Tuning a nanobody against a DUF4469 domain-containing protein

This site on a DUF4469 domain-containing protein from an Anaerolineales bacterium posed a mixed chemical problem. Its strands exposed greasy methionines close to arginines and a serine- and glycine-rich loop, so a binder had to cover nonpolar surface while accommodating polar neighbors. Every structure and binding outcome described here was computed rather than measured.

Target sequence: MPIYYALFENNLTSDPDDYMAMVQPIGAADLDAIIERMIQQGSTVTKADTVSVLEDYFTTIENMLLEGMNVNTPMANFGTSIKGVFNGRTDSFNASRHQISATISPGTRLRNAIAQRAQPSKQEASKPTPNPLEYIDISSGTRNGILTPGSMGQIVGHRLKFKADDSNQGIFFIAANGTETRVTVIGRNMPADLMFMVPTGLNTGNYILEVRAAFASEDIRKGTLAAKLTVS

Starting nanobody: QVQLVESGGGLVQAGGSLRLSCAASGSISSANPMGWYRQAPGKQRELVAAIFDNGTPYYADSVKGRFTLSRDNAKNTVYLQMNSLKPEDTAVYYCNVFTDKPYWGQGTQVTVSS

Computed backbone of the complex, before any changes:
Amino acid sequence: MPIYYALFENNLTSDPDDYMAMVQPIGAADLDAIIERMIQQGSTVTKADTVSVLEDYFTTIENMLLEGMNVNTPMANFGTSIKGVFNGRTDSFNASRHQISATISPGTRLRNAIAQRAQPSKQEASKPTPNPLEYIDISSGTRNGILTPGSMGQIVGHRLKFKADDSNQGIFFIAANGTETRVTVIGRNMPADLMFMVPTGLNTGNYILEVRAAFASEDIRKGTLAAKLTVS
Amino acid sequence: QVQLVESGGGLVQAGGSLRLSCAASGSISSANPMGWYRQAPGKQRELVAAIFDNGTPYYADSVKGRFTLSRDNAKNTVYLQMNSLKPEDTAVYYCNVFTDKPYWGQGTQVTVSS
């Protein structure tokens, strides 16, 4: 029963061989899914009784924490903490400066189950591509919606840097009929951040925003913004 | 927070000149793009001139050759020298600086009489 993971470059360092692992879940389960699995595994307790017991469990943990106790279970350890700076020994809790928060950590049974029985399995990461996550129309402040010809635009994302002197790379707006318009005025050209002038000749309509950049040694890859942008 | 102080607007005869200035303060650096937009009554706000973090200037075609943008990085101030003004240049002129989001000044009125 594997725990899948993939490797991604660590962009917080200058070392190109520095990678981070990310677990790739095969799915997600909620409380209802847990209860249904319990019934399928031959529980002798009814679904209604199971829900009732679990609700009592939740409520009891809440009440014990609010009474000032820590709650330690085989699966999880529950507690509270206070955040914020206290100015000297005479200071007191103040809701404008301080916050009480719940805390949770893995219980011993859970830690041991993962440490002893987890079977990691590597998956291949997707080939690196430009990843535009967000477009900002500077004149309106609108995110992921408005495209204003002749104004400044900003793209935020990952792997966005391109060679501006290569006409196959850059920022492209693709009209519904397939016509491509390449951005020619670039102000900021960084891996996480592009700033540029939106071309003046864009007609009314919807556009796909696409970034094209070289990966490694000249291999040009394309990435598109999930949202379409509208020139009114 | 970013604060923008615009100045230099006013009333001028056609063919005249004005110089707009915009001083930016707060959480900014000389690498933040700055520029000028204008909005005439009943029209959308349009870019007039901008200077990017790499020093590249941009001018709208309607003002190219008549307007000159300059930046004093030590003061985080941008200047727009407007020459040969036309009645069509009449608008509220807004300074803009961009950090993690766009910040705008309150605007300064430029009125060019015929």

Numbering runs sequentially along each chain, without an antibody scheme. In the starting model, the binder's Pro33, Leu47, Phe52, Tyr58 and Phe98 covered the target's Met152, Met195 and Met197, while binder Ala31 and Asp53 engaged target Arg188. Each step mutated the best design so far, called the parent, and was compared with it.

The first step was Asp100→Tyr in CDR3, where the aspartate only grazed target Arg143. Predicted affinity was lower. The variant had no reliable bound arrangement, so it is only an inference that the ring was too bulky for this spot.

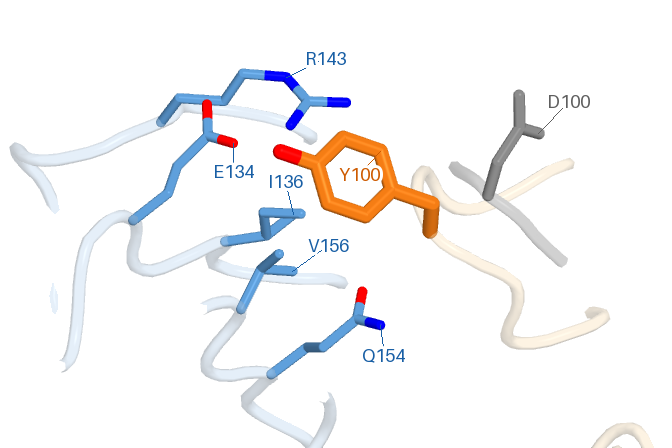
Asp100→Tyr laid onto the parent's pose near target Ile136, Arg143 and Gln154, with the old side chain gray, the new one orange and target residues blue. Each close-up shows one of several predicted models, with close polar atoms joined by dashes; the description keeps to bonds found in a majority of the models.

Next came Pro33→Asn in CDR1 with Asp53→Tyr in CDR2. The proline rested on target Met195, and the aspartate formed a salt bridge with target Arg188. The pair was predicted to diminish binding, and the complex could not be modelled with confidence. Losing either the nonpolar contact or the charge pair could have been responsible.

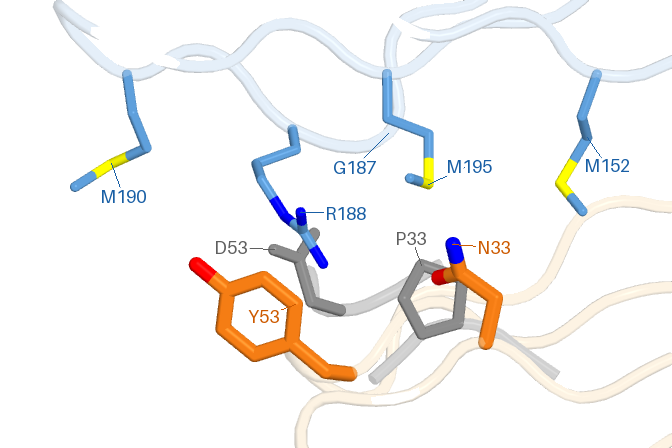
Pro33→Asn and Asp53→Tyr, shown with target Met152, Arg188 and Met195.

Pro33→Phe was then combined with Phe98→His in CDR3. Both original residues touched target Met195, and Phe98 also lay against target Ile138. These mutations were expected to reduce affinity. No dependable pose emerged; crowding at position 33 and a more polar ring at 98 were both plausible causes.

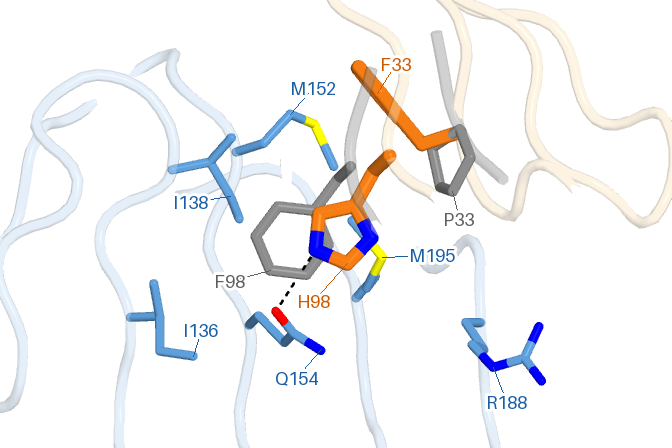
Pro33→Phe and Phe98→His, with target Ile136, Ile138 and Met195.

Phe52→Asn replaced a CDR2 ring that lay across target Met152, Gly187 and Met197. Predicted affinity fell, and the binder's placement became uncertain. Flexible methionines mold well around aromatic rings, and glycine lets a ring approach the backbone, so a short amide was probably a poor substitute.

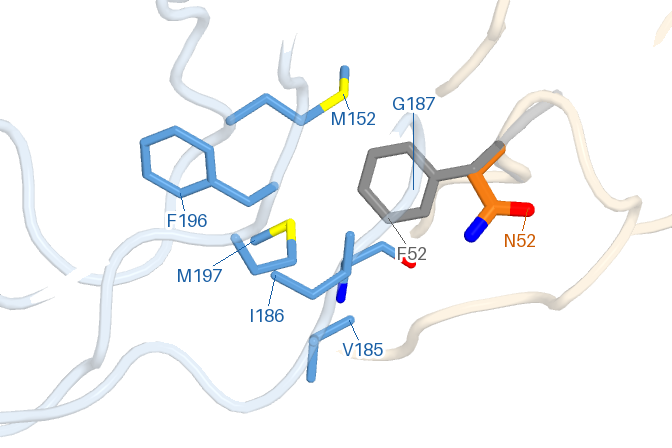
Phe52→Asn laid onto the parent's pose beside target Met152, Gly187 and Met197.

The following step paired Asp53→Glu, at the salt bridge to target Arg188, with Pro102→Tyr, at a CDR3 contact with target Gly141. Together they were predicted to diminish binding. There was no trustworthy pose to inspect. Glutamate kept the charge but lengthened the side chain, while tyrosine added bulk and removed proline's backbone constraint, and either might have disturbed the fit.

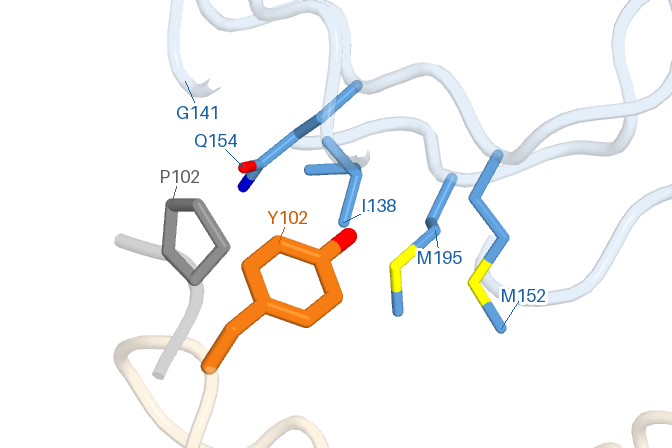
Pro102→Tyr, shown with target Ile138, Gly141 and Gln154.

Asp100→Gly removed the side chain that brushed target Arg143. It was predicted to boost binding greatly, and this design became the parent. Gly100 hydrogen-bonded to Arg143 through its backbone. Elsewhere, binder Phe52 reached target Met195, binder Tyr58 reached target Val185, and binder Pro102 reached target Ser139, although binder Phe98 lost its contact with Met195. Glycine's small size and conformational freedom probably let the loop settle closer, which seemed to matter more than keeping a negative charge near the arginine.

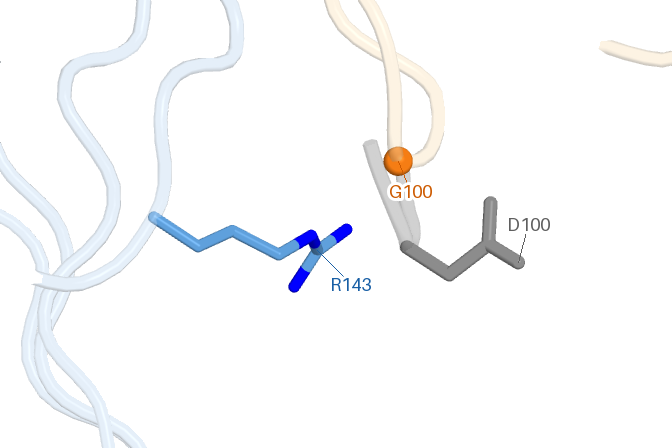
Asp100→Gly beside target Arg143.

With Gly100 in place, Ala31→Glu in CDR1 was tried alongside Tyr58→Asn in CDR2. The alanine's backbone hydrogen-bonded to target Arg188, and the tyrosine sat on target Val185 and Met197. Predicted affinity was lower. Both replacements kept those partners, so the contacts did not explain the result. Asparagine may have suited the greasy patch less well, but its effect could not be separated from the glutamate's.

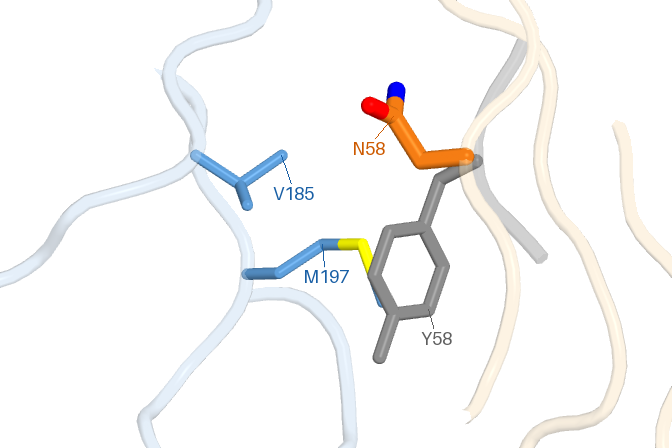
Tyr58→Asn with target Val185 and Met197.

Thr56→Val changed a CDR2 residue that had no persistent contact with the target. The mutation was expected to enhance affinity and was carried forward. Valine made no lasting contact either, but nearby binder Asn54 now met target Gly187. Exchanging a hydroxyl for a methyl may have acted indirectly, by adjusting the loop's shape.

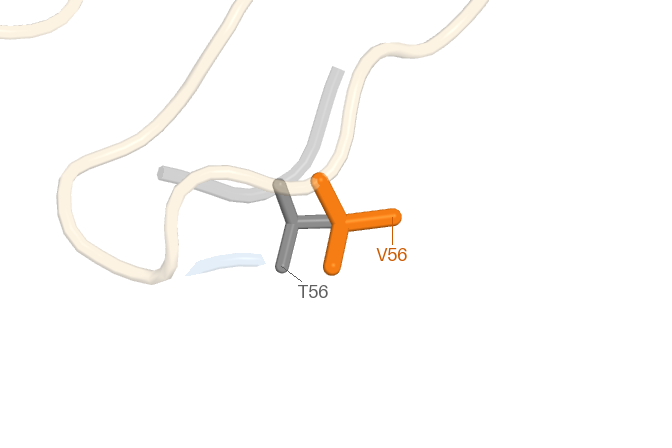
Thr56→Val, with no target residue near enough to be drawn.

Gly100→Ala added a methyl group to the residue whose backbone bonded to target Arg143. Predicted affinity was far lower. The binder shifted, the hydrogen bond disappeared, and alanine merely skimmed target Ile138 and Gly141. Binder Tyr37 lost its contact with target Ser139 and its hydrogen bond to target Ser151, and binder Ala50 drew away from target Met152. Alongside the aspartate and tyrosine results, this suggested that the loop needed either the room or the backbone angles that glycine allows.

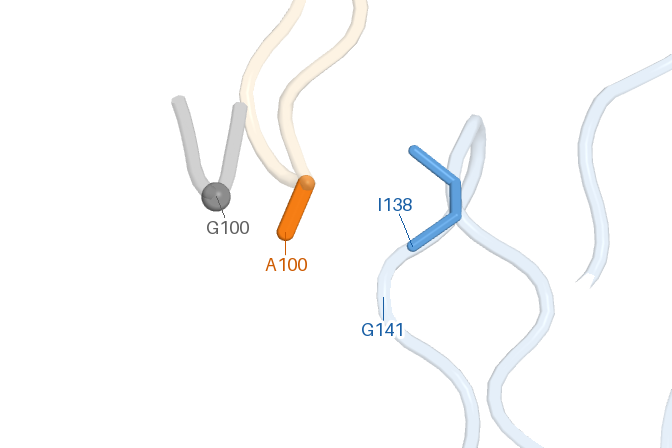
Gly100→Ala near target Ile138 and Gly141, with the parent laid onto the new pose.

Phe52→Gln altered a residue that by then touched target Met152, Gly187, Met195, Phe196 and Met197. It was expected to reduce affinity sharply, and no convincing bound model resulted. Glutamine reaches farther than asparagine, yet neither amide could stand in for the ring, pointing to a need for broad nonpolar surface.

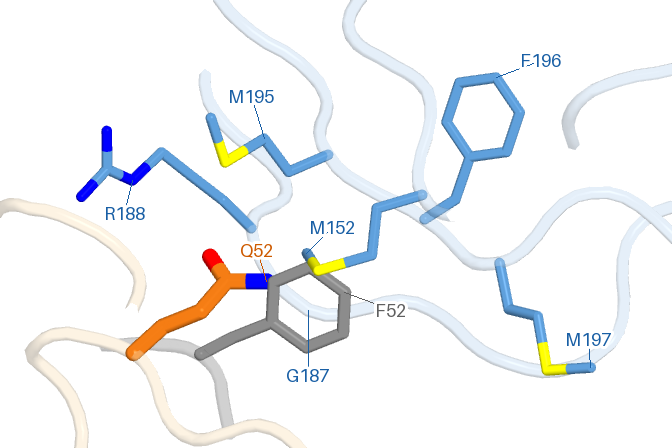
Phe52→Gln among target Met152, Gly187, Met195, Phe196 and Met197.

Ala31→His was then made alone, at the backbone hydrogen bond to target Arg188. Predicted affinity was essentially unchanged, so the parent stayed. Histidine preserved the bond, as one might expect of an interaction made by the main chain.

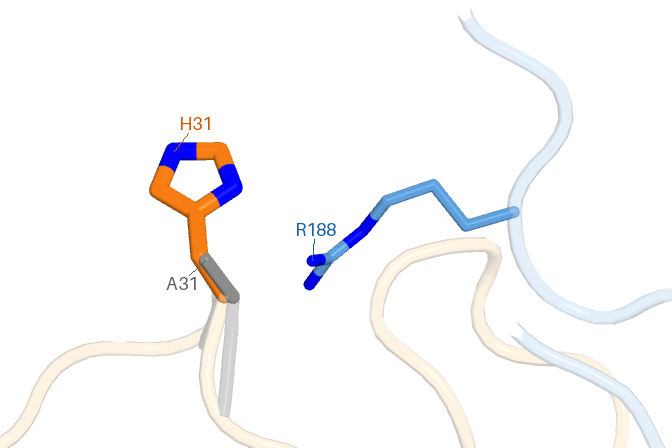
Ala31→His beside target Arg188.

Ala31→Ser put a small hydroxyl-bearing side chain at that same contact with target Arg188. Predicted binding stayed about level, and the mutation was not kept. The backbone bond persisted, while binder Asn54 lost its contact with target Gly187. Position 31 appeared to tolerate side chains of quite different sizes.

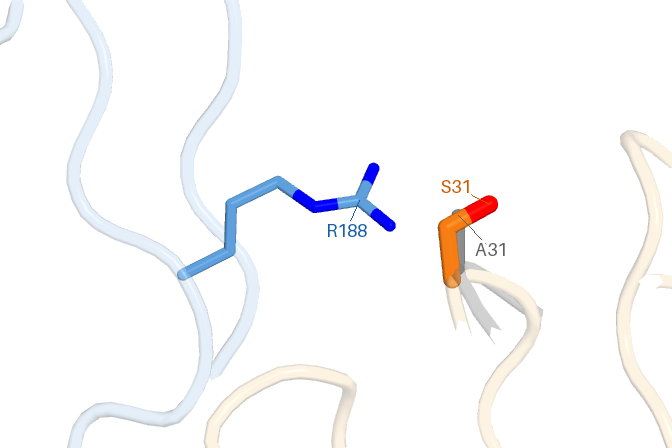
Ala31→Ser beside target Arg188.

Another step combined Ala31→His with Tyr58→Ile, changing the residue bonded to target Arg188 and the ring lying on target Val185 and Met197. The pair was predicted to boost binding, and both mutations entered the parent. His31 kept the backbone bond, and Ile58 lay against target Val185 and Gly187. Binder Leu47 gained target Met152 as binder Ala50 loosened from it, and binder Tyr37 lost its links to target Ser139 and Ser151. Because histidine alone had been neutral, isoleucine was the likelier contributor, perhaps because its branched hydrocarbon fitted this nonpolar patch better than a phenol. A joint effect remained possible.

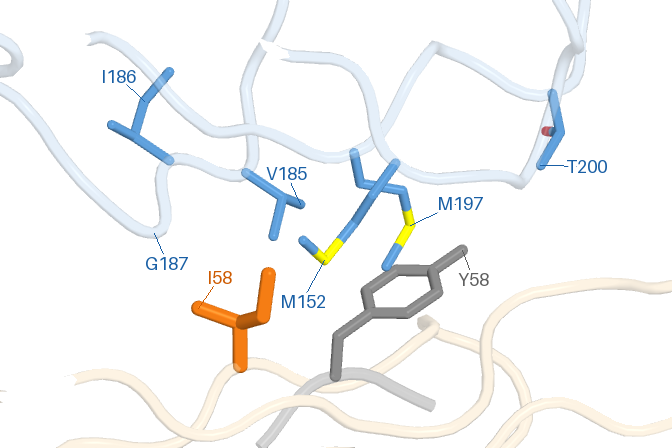
Tyr58→Ile with target Val185, Gly187 and Met197.

Ala50→Val enlarged a CDR2 residue that only just reached target Met152. Predicted affinity was higher, and the mutation was kept. Valine still touched Met152 only lightly, but binder Tyr37 regained target Ser139, binder Phe52 met target Arg188, and binder Ile58 reached target Met197. The added bulk may have helped by positioning its neighbors.

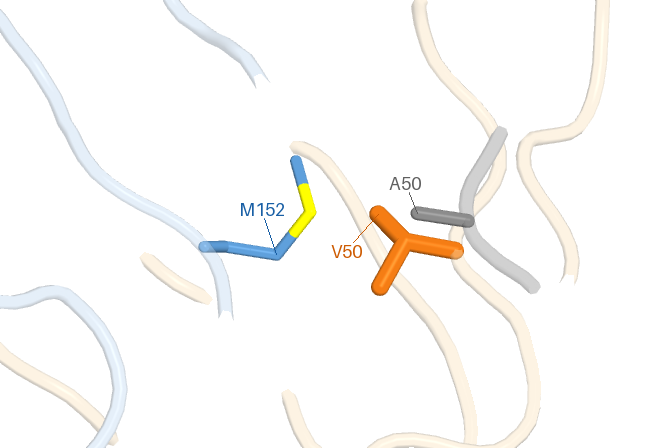
Ala50→Val beside target Met152.

That design was the best overall, carrying Ala31→His, Ala50→Val, Thr56→Val, Tyr58→Ile and Asp100→Gly. Its predicted affinity was far higher than the starting nanobody's, and its interface was modelled with confidence.

Final nanobody: QVQLVESGGGLVQAGGSLRLSCAASGSISSHNPMGWYRQAPGKQRELVAVIFDNGVPIYADSVKGRFTLSRDNAKNTVYLQMNSLKPEDTAVYYCNVFTGKPYWGQGTQVTVSS

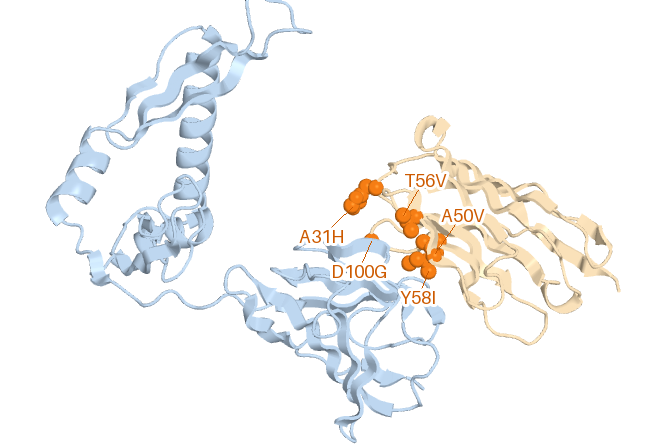
The whole final complex, with the target pale blue, the binder pale orange and side chains that differ from the start as orange spheres.

Taken together, the predictions favored a nonpolar cover over the target's Met152, Val185, Met195 and Met197. On the binder, that meant an aromatic Phe52 and a branched Ile58, supported by Pro33, Leu47 and Phe98, with valines at 50 and 56 apparently helping indirectly. Binder Tyr37, Pro102 and Trp104 rested against the target loop around Ser139.

The target's two arginines supplied the polar anchors. Arg143 bonded to the backbone of binder position 100, where glycine was strongly preferred. Arg188 formed a salt bridge with binder Asp53 and a backbone bond with position 31, where alanine, serine and histidine all served, although histidine added a second hydrogen bond in the final model.

The predictions argued most clearly against a side chain at 100 or a polar amide at 52. The replacements at 33, 53, 98 and 102, along with Glu31 and Asn58, were disfavored only in pairs, so the case against each individually was less certain.